# Editing an antibody Fv against a response regulator receiver protein

The target was a response regulator receiver protein from Methylobacteriaceae.

Target sequence: MPDVALSGRRLLIVEDDYFWAHELLRGSQRVGAMVLGPVGSIRAAVTMLDLNLAVDGAILDIDLRGQQAYAVADRLIERQVPFLFVTGYDAGAIPGSYAAVPRFEKPVTVETVLEAMSALLPAA

Starting Fv, numbered sequentially along each chain: VH: QVQLVQSGAEVKKPGASVKVSCKASGYTFTHYDINWVRQAPRQGLEWMGMIKPKSGEARYAQKFKDRVTMTRDTSTSTVYMELSSLRSEDTAVYYCARDPDDDDDDFDNDYWGQGTLVTVSS VL: DIVMTQTPLSLSVTPGQPASISCRSSESVNIYGLFHSLYWYLHKPGQPPQLLIYLASDRVSGVPDRFSGSGSGTDFTLKISRVEAEDVGVYYCMQENLSSPTFGGGTKVEIK

Structure prediction before any mutation:
């Protein structure tokens, strides 16, 4: 349907699972989005965000190499970048400060995630 | 203080198995993945795989996937690496390692165990 | 797996002189043209490996500024502007692009 809504958008993908990260990468590219990443660590994601790159939206796993990625989430909030969480069963409860952030539990389709991302972004 | 303390040196014959333990302390065990890296004599470092202590899920380097098993015991905050069908070229020092903390702009070093020498000889 | 090739295998350096270590990857370790998933470790005798440089050029906190990393694509360099006695050890490059991390073969740095 409105795949055009993501065309030309810059999406940061933060995910430490090789196959899922590449599924997201391929799906994003199919709808014309430009992908920053994928990156699999908090330090890589934070470093990328601190370079003041243009980022329109982000897809963020909560668990990155066992660590909770809330430092990345805080950077995204600080920069007013819309984002969503996609996470595994073992992520646990998300702190209340992120209650407004959409969350999906794996398994989830790339199409579902990209539709949600499209809904988060302002119209072009 | 983050510490990773490994089990002691072992001598094994070809065809045997070895199980190295790595006991974690000073942090929340389930919040950090553990990697296993080895160094054979006169060779470089070699990544073997990793385990997520929270779920028990492990991922292995292709070279080792048919011979290595990584497990954990959350009650003792310990991870294990078992390598089977040992060969003389498996003689190495085996390390467990944990990523640095992610909570500031200062990236610290990662944390490594002291290493466990495994000698495989006839 | 991405093969990491280091040169030289060893360096013998007069204290105070520079050292340069090369690392080449069999595939690009570039992340979106901006970052390189490349790391430098130092393994000193009797100590665990230490991370010196992350993302090709960024120093870990506390690492002296005489250490610098550079390069892009498949071709990377670690430089030590003035080698000191505490710099003795084996230096490894390592790539980490979401698949299996791989290390270079190591470069031993010694004092003459």
């Amino acid at each position: 349907m409105p795949d055009v809504a993501l065309s030309g958008r810059r999406l940061l993908i933060v995910e430490d699972d090789y196959f899922w990260a590449h599924e997201l990468l391929r799906g994003s590219q199919r709808v014309g989005a430009m992908v920053l990443g994928p990156v699999g660590s908090i330090r890589a994601a934070v470093t990328m965000l601190d370079l003041n790159l243009a980022v329109d939206g982000a897809i963020l796993d909560i668990d990155l190499r066992g660590q909770q990625a809330y430092a990345v989430a805080d950077r995204l909030i600080e920069r007013q970048v819309p984002f969503l969480f996609v996470t595994g069963y073992d992520a646990g409860a998300i702190p209340g400060s992120y209650a407004a952030v959409p969350r999906f539990e794996k398994p989830v389709t790339v199409e579902t995630v990209l539709e949600a991302m499209s809904a988060l972004l302002p119209a072009a | 203080q983050v510490q990773l303390v490994q089990s002691g040196a072992e001598v094994k014959k070809p065809g045997a198995s070895v199980k190295v333990s790595c006991k974690a302390s000073g942090y929340t065990f389930t919040h950090y993945d553990i990697n296993w890296v080895r160094q054979a004599p006169r060779q470089g470092l070699e990544w073997m795989g990793m385990i997520k202590p929270k779920s028990g899920e492990a991922r292995y380097a292709q070279k080792f996937k048919d011979r290595v098993t990584m497990t954990r015991d959350t009650s003792t905050s310990t991870v294990y690496m078992e390598l089977s069908s040992l060969r003389s070229e498996d003689t190495a020092v085996y390390y467990c390692a944990r990523d640095p903390d992610d909570d500031d702009d200062d990236f610290d070093n990662d944390y490594w165990g002291q290493g466990t020498l495994v000698t495989v000889s006839s | 797996d991405i093969v990491m090739t280091q040169t030289p295998l060893s360096l013998s350096v007069t204290p105070g002189q520079p050292a340069s270590i090369s690392c080449r990857s069999s595939e690009s370790v570039n992340i979106y043209g901006l970052f390189h998933s490349l790391y430098w470790y130092l393994h000193k005798p009797g100590q665990p490996p230490q991370l010196l440089i992350y993302l090709a050029s960024d120093r870990v906190s506390g690492v002296p500024d005489r250490f610098s990393g550079s390069g892009s694509g498949t071709d990377f360099t670690l430089k030590i502007s003035r080698v000191e006695a505490e710099d003795v050890g084996v230096y490894y490059c390592m790539q980490e692009n979401l698949s299996s991390p791989t290390f270079g073969g190591g470069t031993k740095v010694e004092i003459k």

All structures and binding effects here were predicted by a model, and experiments might show otherwise.

## 1. VH D99E with VL L34G and L98K

Under VH D99E, VL L34G and VL L98K, predicted affinity fell sharply. In the starting design, VH Asp99 formed a salt bridge with target Arg65, VL Leu34 lay against target Leu53, and VL Leu98 against target Tyr18 and Pro38. The variant could not be placed reliably. Losing two nonpolar side chains was a plausible cost, but no single edit could be blamed. The starting Fv remained the working design.

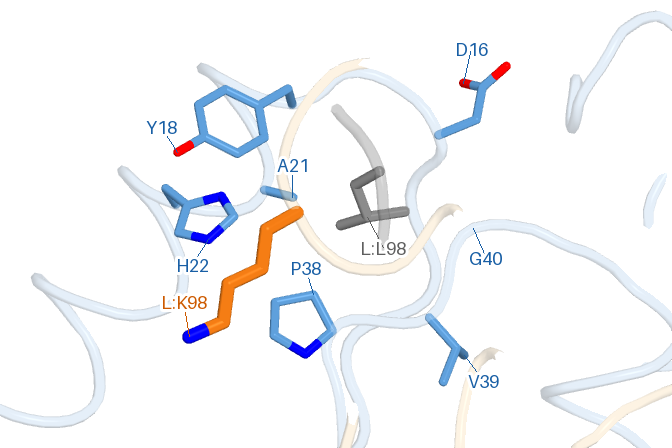
VL L98K is overlaid on the earlier pose near target Tyr18 and Pro38, with the old side chain gray, the new one orange and target residues blue. Here and below, any dashes link polar atoms that lie close in one sampled model; a bond that most other predictions lack is treated as absent in the text.

## 2. VH Y32I and K52N with VL Y39E

Computationally, the binder carrying VH Y32I, VH K52N and VL Y39E bound far less favorably than the working design, and was set aside. VH Tyr32 had rested on target Gln67, VH Lys52 had paired with target Asp16 and Asp63, and VL Tyr39 had grazed target Arg43. No dependable complex emerged, but neutral asparagine could not have replaced the lysine's salt bridges, which may have contributed.

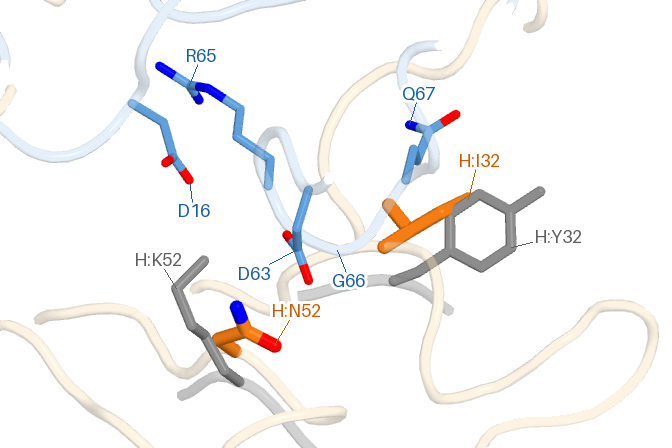
VH K52N and Y32I are overlaid on the earlier pose near target Asp16, Asp63 and Gln67.

## 3. VL I31V and E96D

The VL I31V and E96D variant was predicted to bind more tightly than the working design, and replaced it. VL Val31 stayed against target Gly37 but left Val39. VL Asp96 kept the salt bridge to target Arg65 and gave up the one to Arg43. Elsewhere, VL Tyr54 met target Arg43 and VL Leu98 met target Gly40, so the shorter side chains may have let VL settle differently.

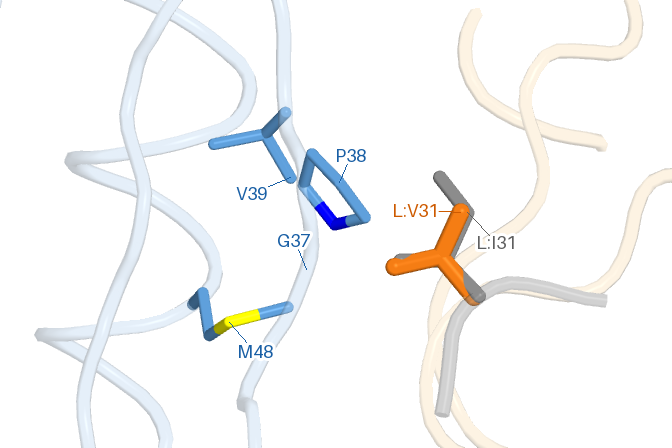
VL I31V is shown beside target Gly37, Val39 and Met48.

## 4. VH D33S, D102T and D104Q

Together, VH D33S, D102T and D104Q severely compromised predicted affinity and were discarded. The backbones of VH Asp33, Asp102 and Asp104 had hydrogen-bonded to target Arg65, Gln67 and Arg43, respectively. The new contacts were too uncertain to describe. Stripping three negative charges from loops facing target arginines may have outweighed any relief of repulsion between VH Asp33 and target Asp16.

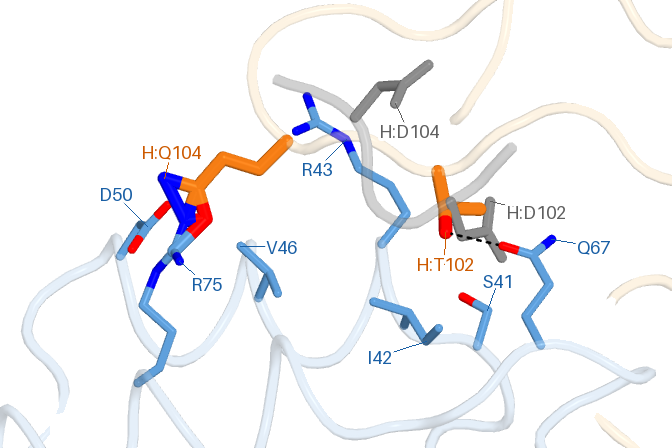
VH D102T and D104Q are shown with target Ile42, Arg43 and Gln67.

## 5. VH D105P

Under VH D105P, modelled affinity hardly moved. VH Asp105 had only brushed target Arg43 in the working design, and proline made no lasting contact, while VL Leu98 slipped away from target Gly40. The position seemed to contribute little at this stage, and aspartate was kept.

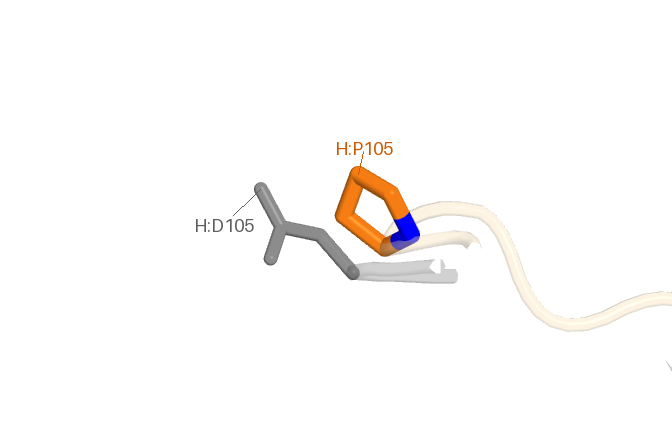
VH D105P is shown with no target residue near enough to draw.

## 6. VH D104E with VL Y32N

In the computation, the binder carrying VH D104E and VL Y32N bound more favorably than the working design, and both edits were adopted. VL Tyr32 had leaned on target Leu36. Asparagine kept that contact and added hydrogen bonds to the backbone of target Val35 and Gly37, a natural role for a short amide beside exposed main chain.

VH Glu104 lost its predecessor's backbone hydrogen bond to target Arg43, but VH Asp103 gained one. VH Asp102 also bonded to the backbone of target Ile42 and Arg43 while easing off Gln67. Either set of new hydrogen bonds could have explained the gain.

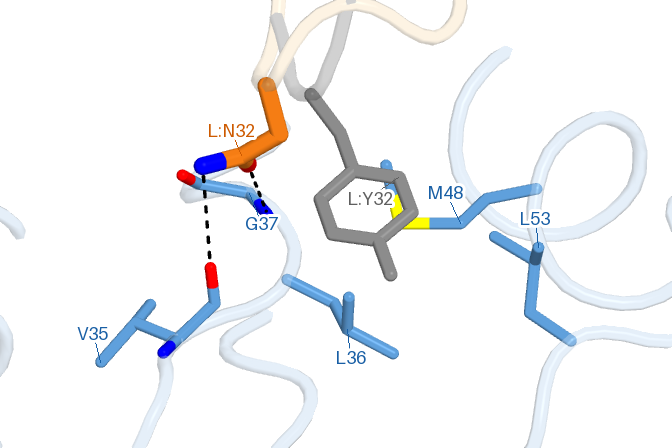
VL Y32N is shown beside target Val35, Leu36 and Gly37.

## 7. VH Y32F, D103S and D106E

Taken as a whole, the VH Y32F, D103S and D106E variant was expected to bind more tightly, and it became the working design. VH Phe32 rested on target Gln67 as tyrosine had, suggesting that the hydroxyl was dispensable. VH Ser103 traded a backbone hydrogen bond to target Arg43 for glancing contacts with Ile42, Gln67 and Ala71. VH Glu106 just reached target Arg43, whereas aspartate had lacked a steady partner.

The benefit may have been indirect. Although VH Asp102 lost a hydrogen bond to target Ile42 and a salt bridge to Arg43, VH Lys52 gained a salt bridge to target Asp63, and VH Lys54 bonded to the backbone of target Asp90.

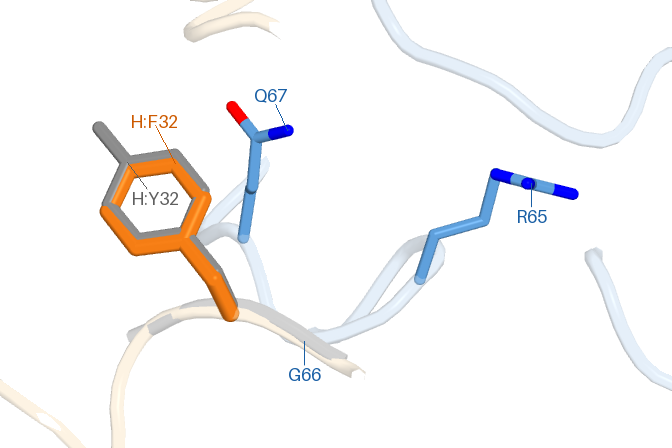
VH Y32F is shown beside target Arg65, Gly66 and Gln67.

## 8. VH D99E and F107V with VL F35V

The VH D99E, VH F107V and VL F35V edits boosted predicted affinity and were carried forward. VH Glu99 kept the salt bridge to target Arg65 and, being longer, also lay against that residue. VH Val107 preserved contact with target Arg43. VL Val35 still covered Ala44, Thr47 and Met48 on a target helix but released Val39, which VL Val31 picked up, and VL Leu55 left target Thr47.

Neither aromatic ring appeared necessary, although the gain could not be assigned to one edit. VH D99E had also been part of design 1, so the two VL edits there became the likelier causes of that loss.

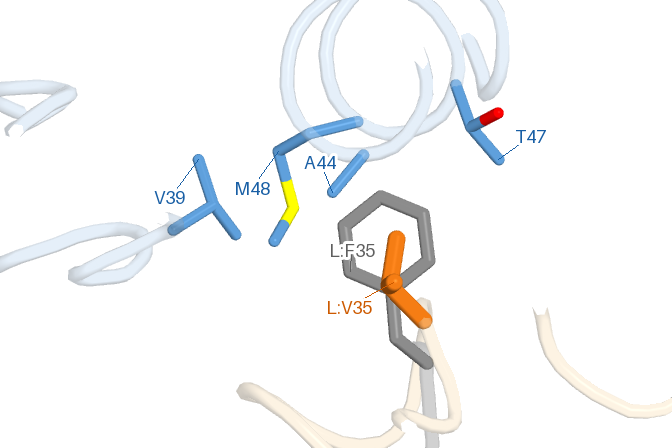
VL F35V is shown with target Val39, Ala44, Thr47 and Met48.

## 9. VH D33Y and V107L

Under VH D33Y and V107L, computed affinity moved downward, and neither edit was kept. VH Asp33 had sat near the like charges of target Asp16 and Asp63 while hydrogen-bonding to the backbone of Arg65 and Gly66. Tyrosine lay against the latter two and bonded to target Asp16, but the backbone bonds disappeared, as did both salt bridges of VH Lys52. Since VH Leu107 touched target Arg43 as valine had, disruption by the bulky tyrosine seemed the more probable cause.

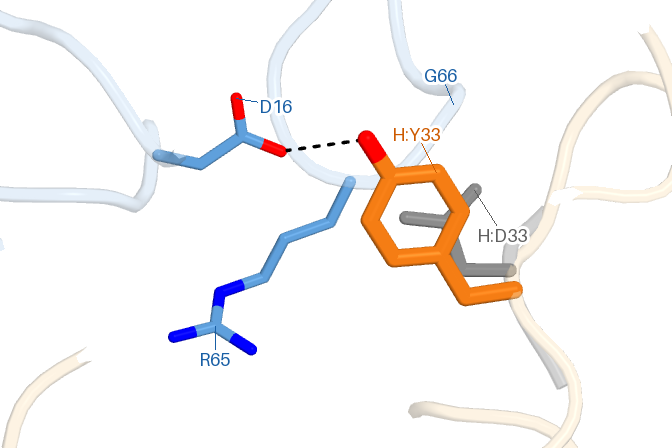
VH D33Y is shown beside target Asp16, Arg65 and Gly66.

## 10. VL N30S

Computationally, the binder carrying VL N30S compared favorably with the working design and succeeded it. Neither asparagine nor serine touched the target consistently. VL Leu98 gained contact with target Gly40, while VL Leu34 withdrew from target Met48, Leu51 and Leu53. These contacts did not explain the improvement.

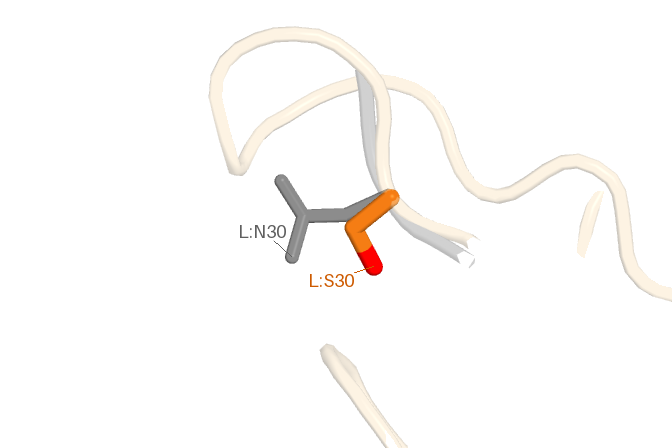
VL N30S is shown with no target residue within drawing distance.

## 11. VH D102E

Taken alone, the VH D102E variant was predicted to bind about as tightly as the working design, which was retained. Glutamate preserved the hydrogen bonds to the backbone of target Ile42 and Arg43. It lost close packing with target Ile42 and the side-chain bond to Gln67, and VH His31 lost its backbone bond to that glutamine. Either acid apparently served here.

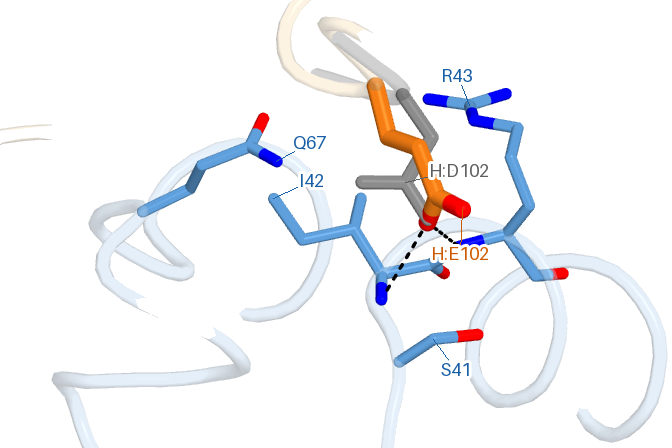
VH D102E is shown with target Ile42, Arg43 and Gln67.

## 12. VL N32M and Y54T

The VL N32M and Y54T edits compromised modelled affinity and were dropped. VL Met32 still touched target Leu36 but left Met48 and, lacking an amide, lost the bonds to the Val35 and Gly37 backbone. In the framework, VL Thr54 only skimmed target Arg43, where tyrosine had made closer contact. Either loss could have mattered. VH Asp102 also shed hydrogen bonds to target Ile42 and Gln67, and new links from VH Asp102 and Glu106 to target Arg43 evidently did not compensate.

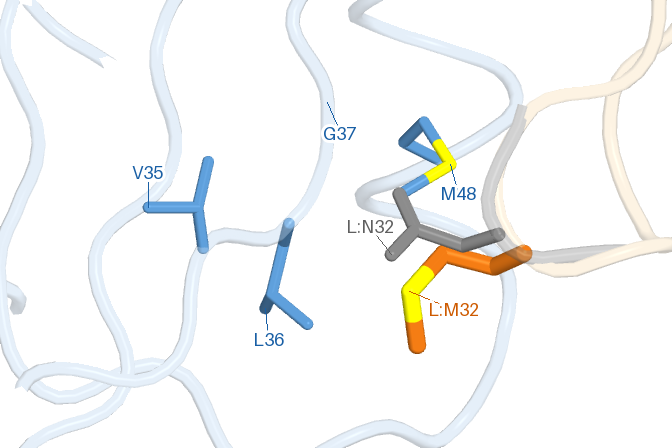
VL N32M is shown beside target Val35, Leu36, Gly37 and Met48.

## 13. VH D102Y and S103F

Under VH D102Y and S103F, predicted affinity dropped steeply, and the working design stood. VH Tyr102 remained against target Arg43 and kept its backbone bond to Gln67, but lost the aspartate's side-chain hydrogen bonds to target Ile42, Arg43 and Gln67. VH Phe103, like serine, made only marginal contacts. The two rings seemed to dismantle a polar network while offering little packing in return, though their effects were not separated.

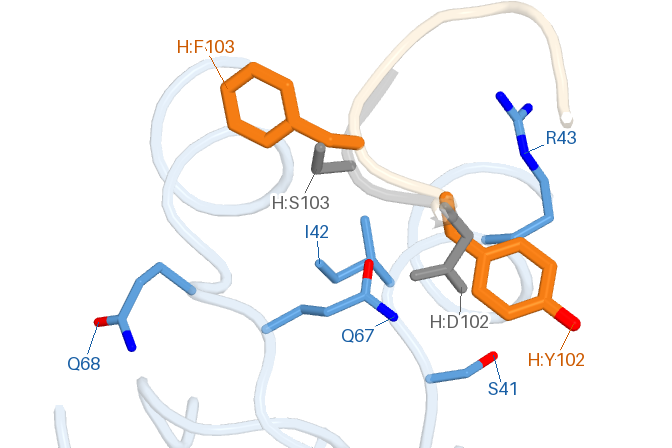
VH D102Y and S103F are shown with target Ile42, Arg43, Gln67 and Gln68.

## 14. VH K54Q and E99D

In the model, the binder carrying VH K54Q and E99D bound comparably to the working design, and the edits were not adopted. Both VH Lys54 and Gln54 merely grazed target Asp90. VH Asp99 kept the salt bridge to target Arg65 without glutamate's extra packing, suggesting that charge mattered more than length. VH Asp102 lost its side-chain hydrogen bonds at no evident cost, so their loss alone probably did not account for design 13, where bulk or lost charge may also have counted.

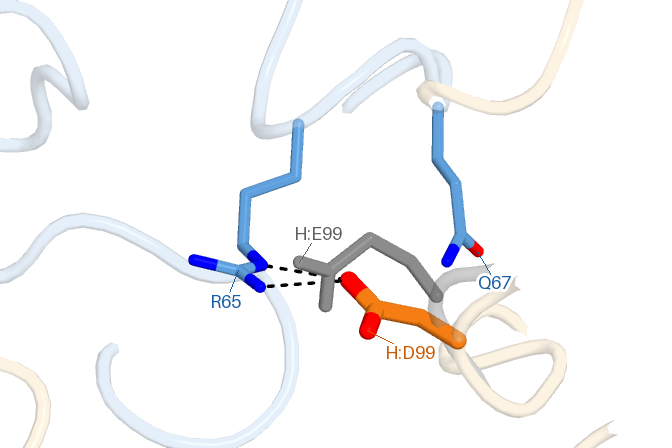
VH E99D is shown beside target Arg65 and Gln67.

## What the target favored

The best binder was design 10, predicted to bind far better than the starting Fv. It carried VH Y32F, D99E, D103S, D104E, D106E and F107V, with VL N30S, I31V, Y32N, F35V and E96D.

Final Fv: VH: QVQLVQSGAEVKKPGASVKVSCKASGYTFTHFDINWVRQAPRQGLEWMGMIKPKSGEARYAQKFKDRVTMTRDTSTSTVYMELSSLRSEDTAVYYCAREPDDSEDEVDNDYWGQGTLVTVSS VL: DIVMTQTPLSLSVTPGQPASISCRSSESVSVNGLVHSLYWYLHKPGQPPQLLIYLASDRVSGVPDRFSGSGSGTDFTLKISRVEAEDVGVYYCMQDNLSSPTFGGGTKVEIK

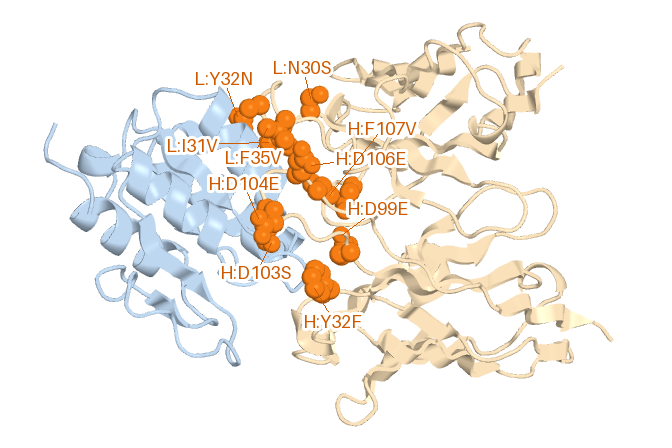
The final complex is shown with the target pale blue, the binder pale orange and side chains that differ from the start as orange spheres.

The predictions favored acids facing the target's arginines: VH Glu99 or Asp99 and VL Asp96 at target Arg65, and VH Asp102 or Glu102 beside target Ile42 and Arg43. They also favored keeping VH Lys52 opposite target Asp16 and Asp63, with the compact VH Asp33 nearby and an aromatic ring at VH position 32 against target Gln67.

Along the target's less polar surface, the favored designs placed VL Asn32 at the backbone of target Val35 and Gly37, the small VL Val31 and Val35 around target Met48, and VL Leu98 on target Tyr18. They kept VL Tyr54 and VH Val107 against target Arg43, and VL Ser30 helped for reasons that remained unclear.

The changes to avoid, each inferred from edits made in combination, were bulky rings at VH positions 33, 102 and 103, removal of several VH acids at once, loss of VH Lys52, a lysine at VL position 98, and joint loss of VL Asn32 and Tyr54.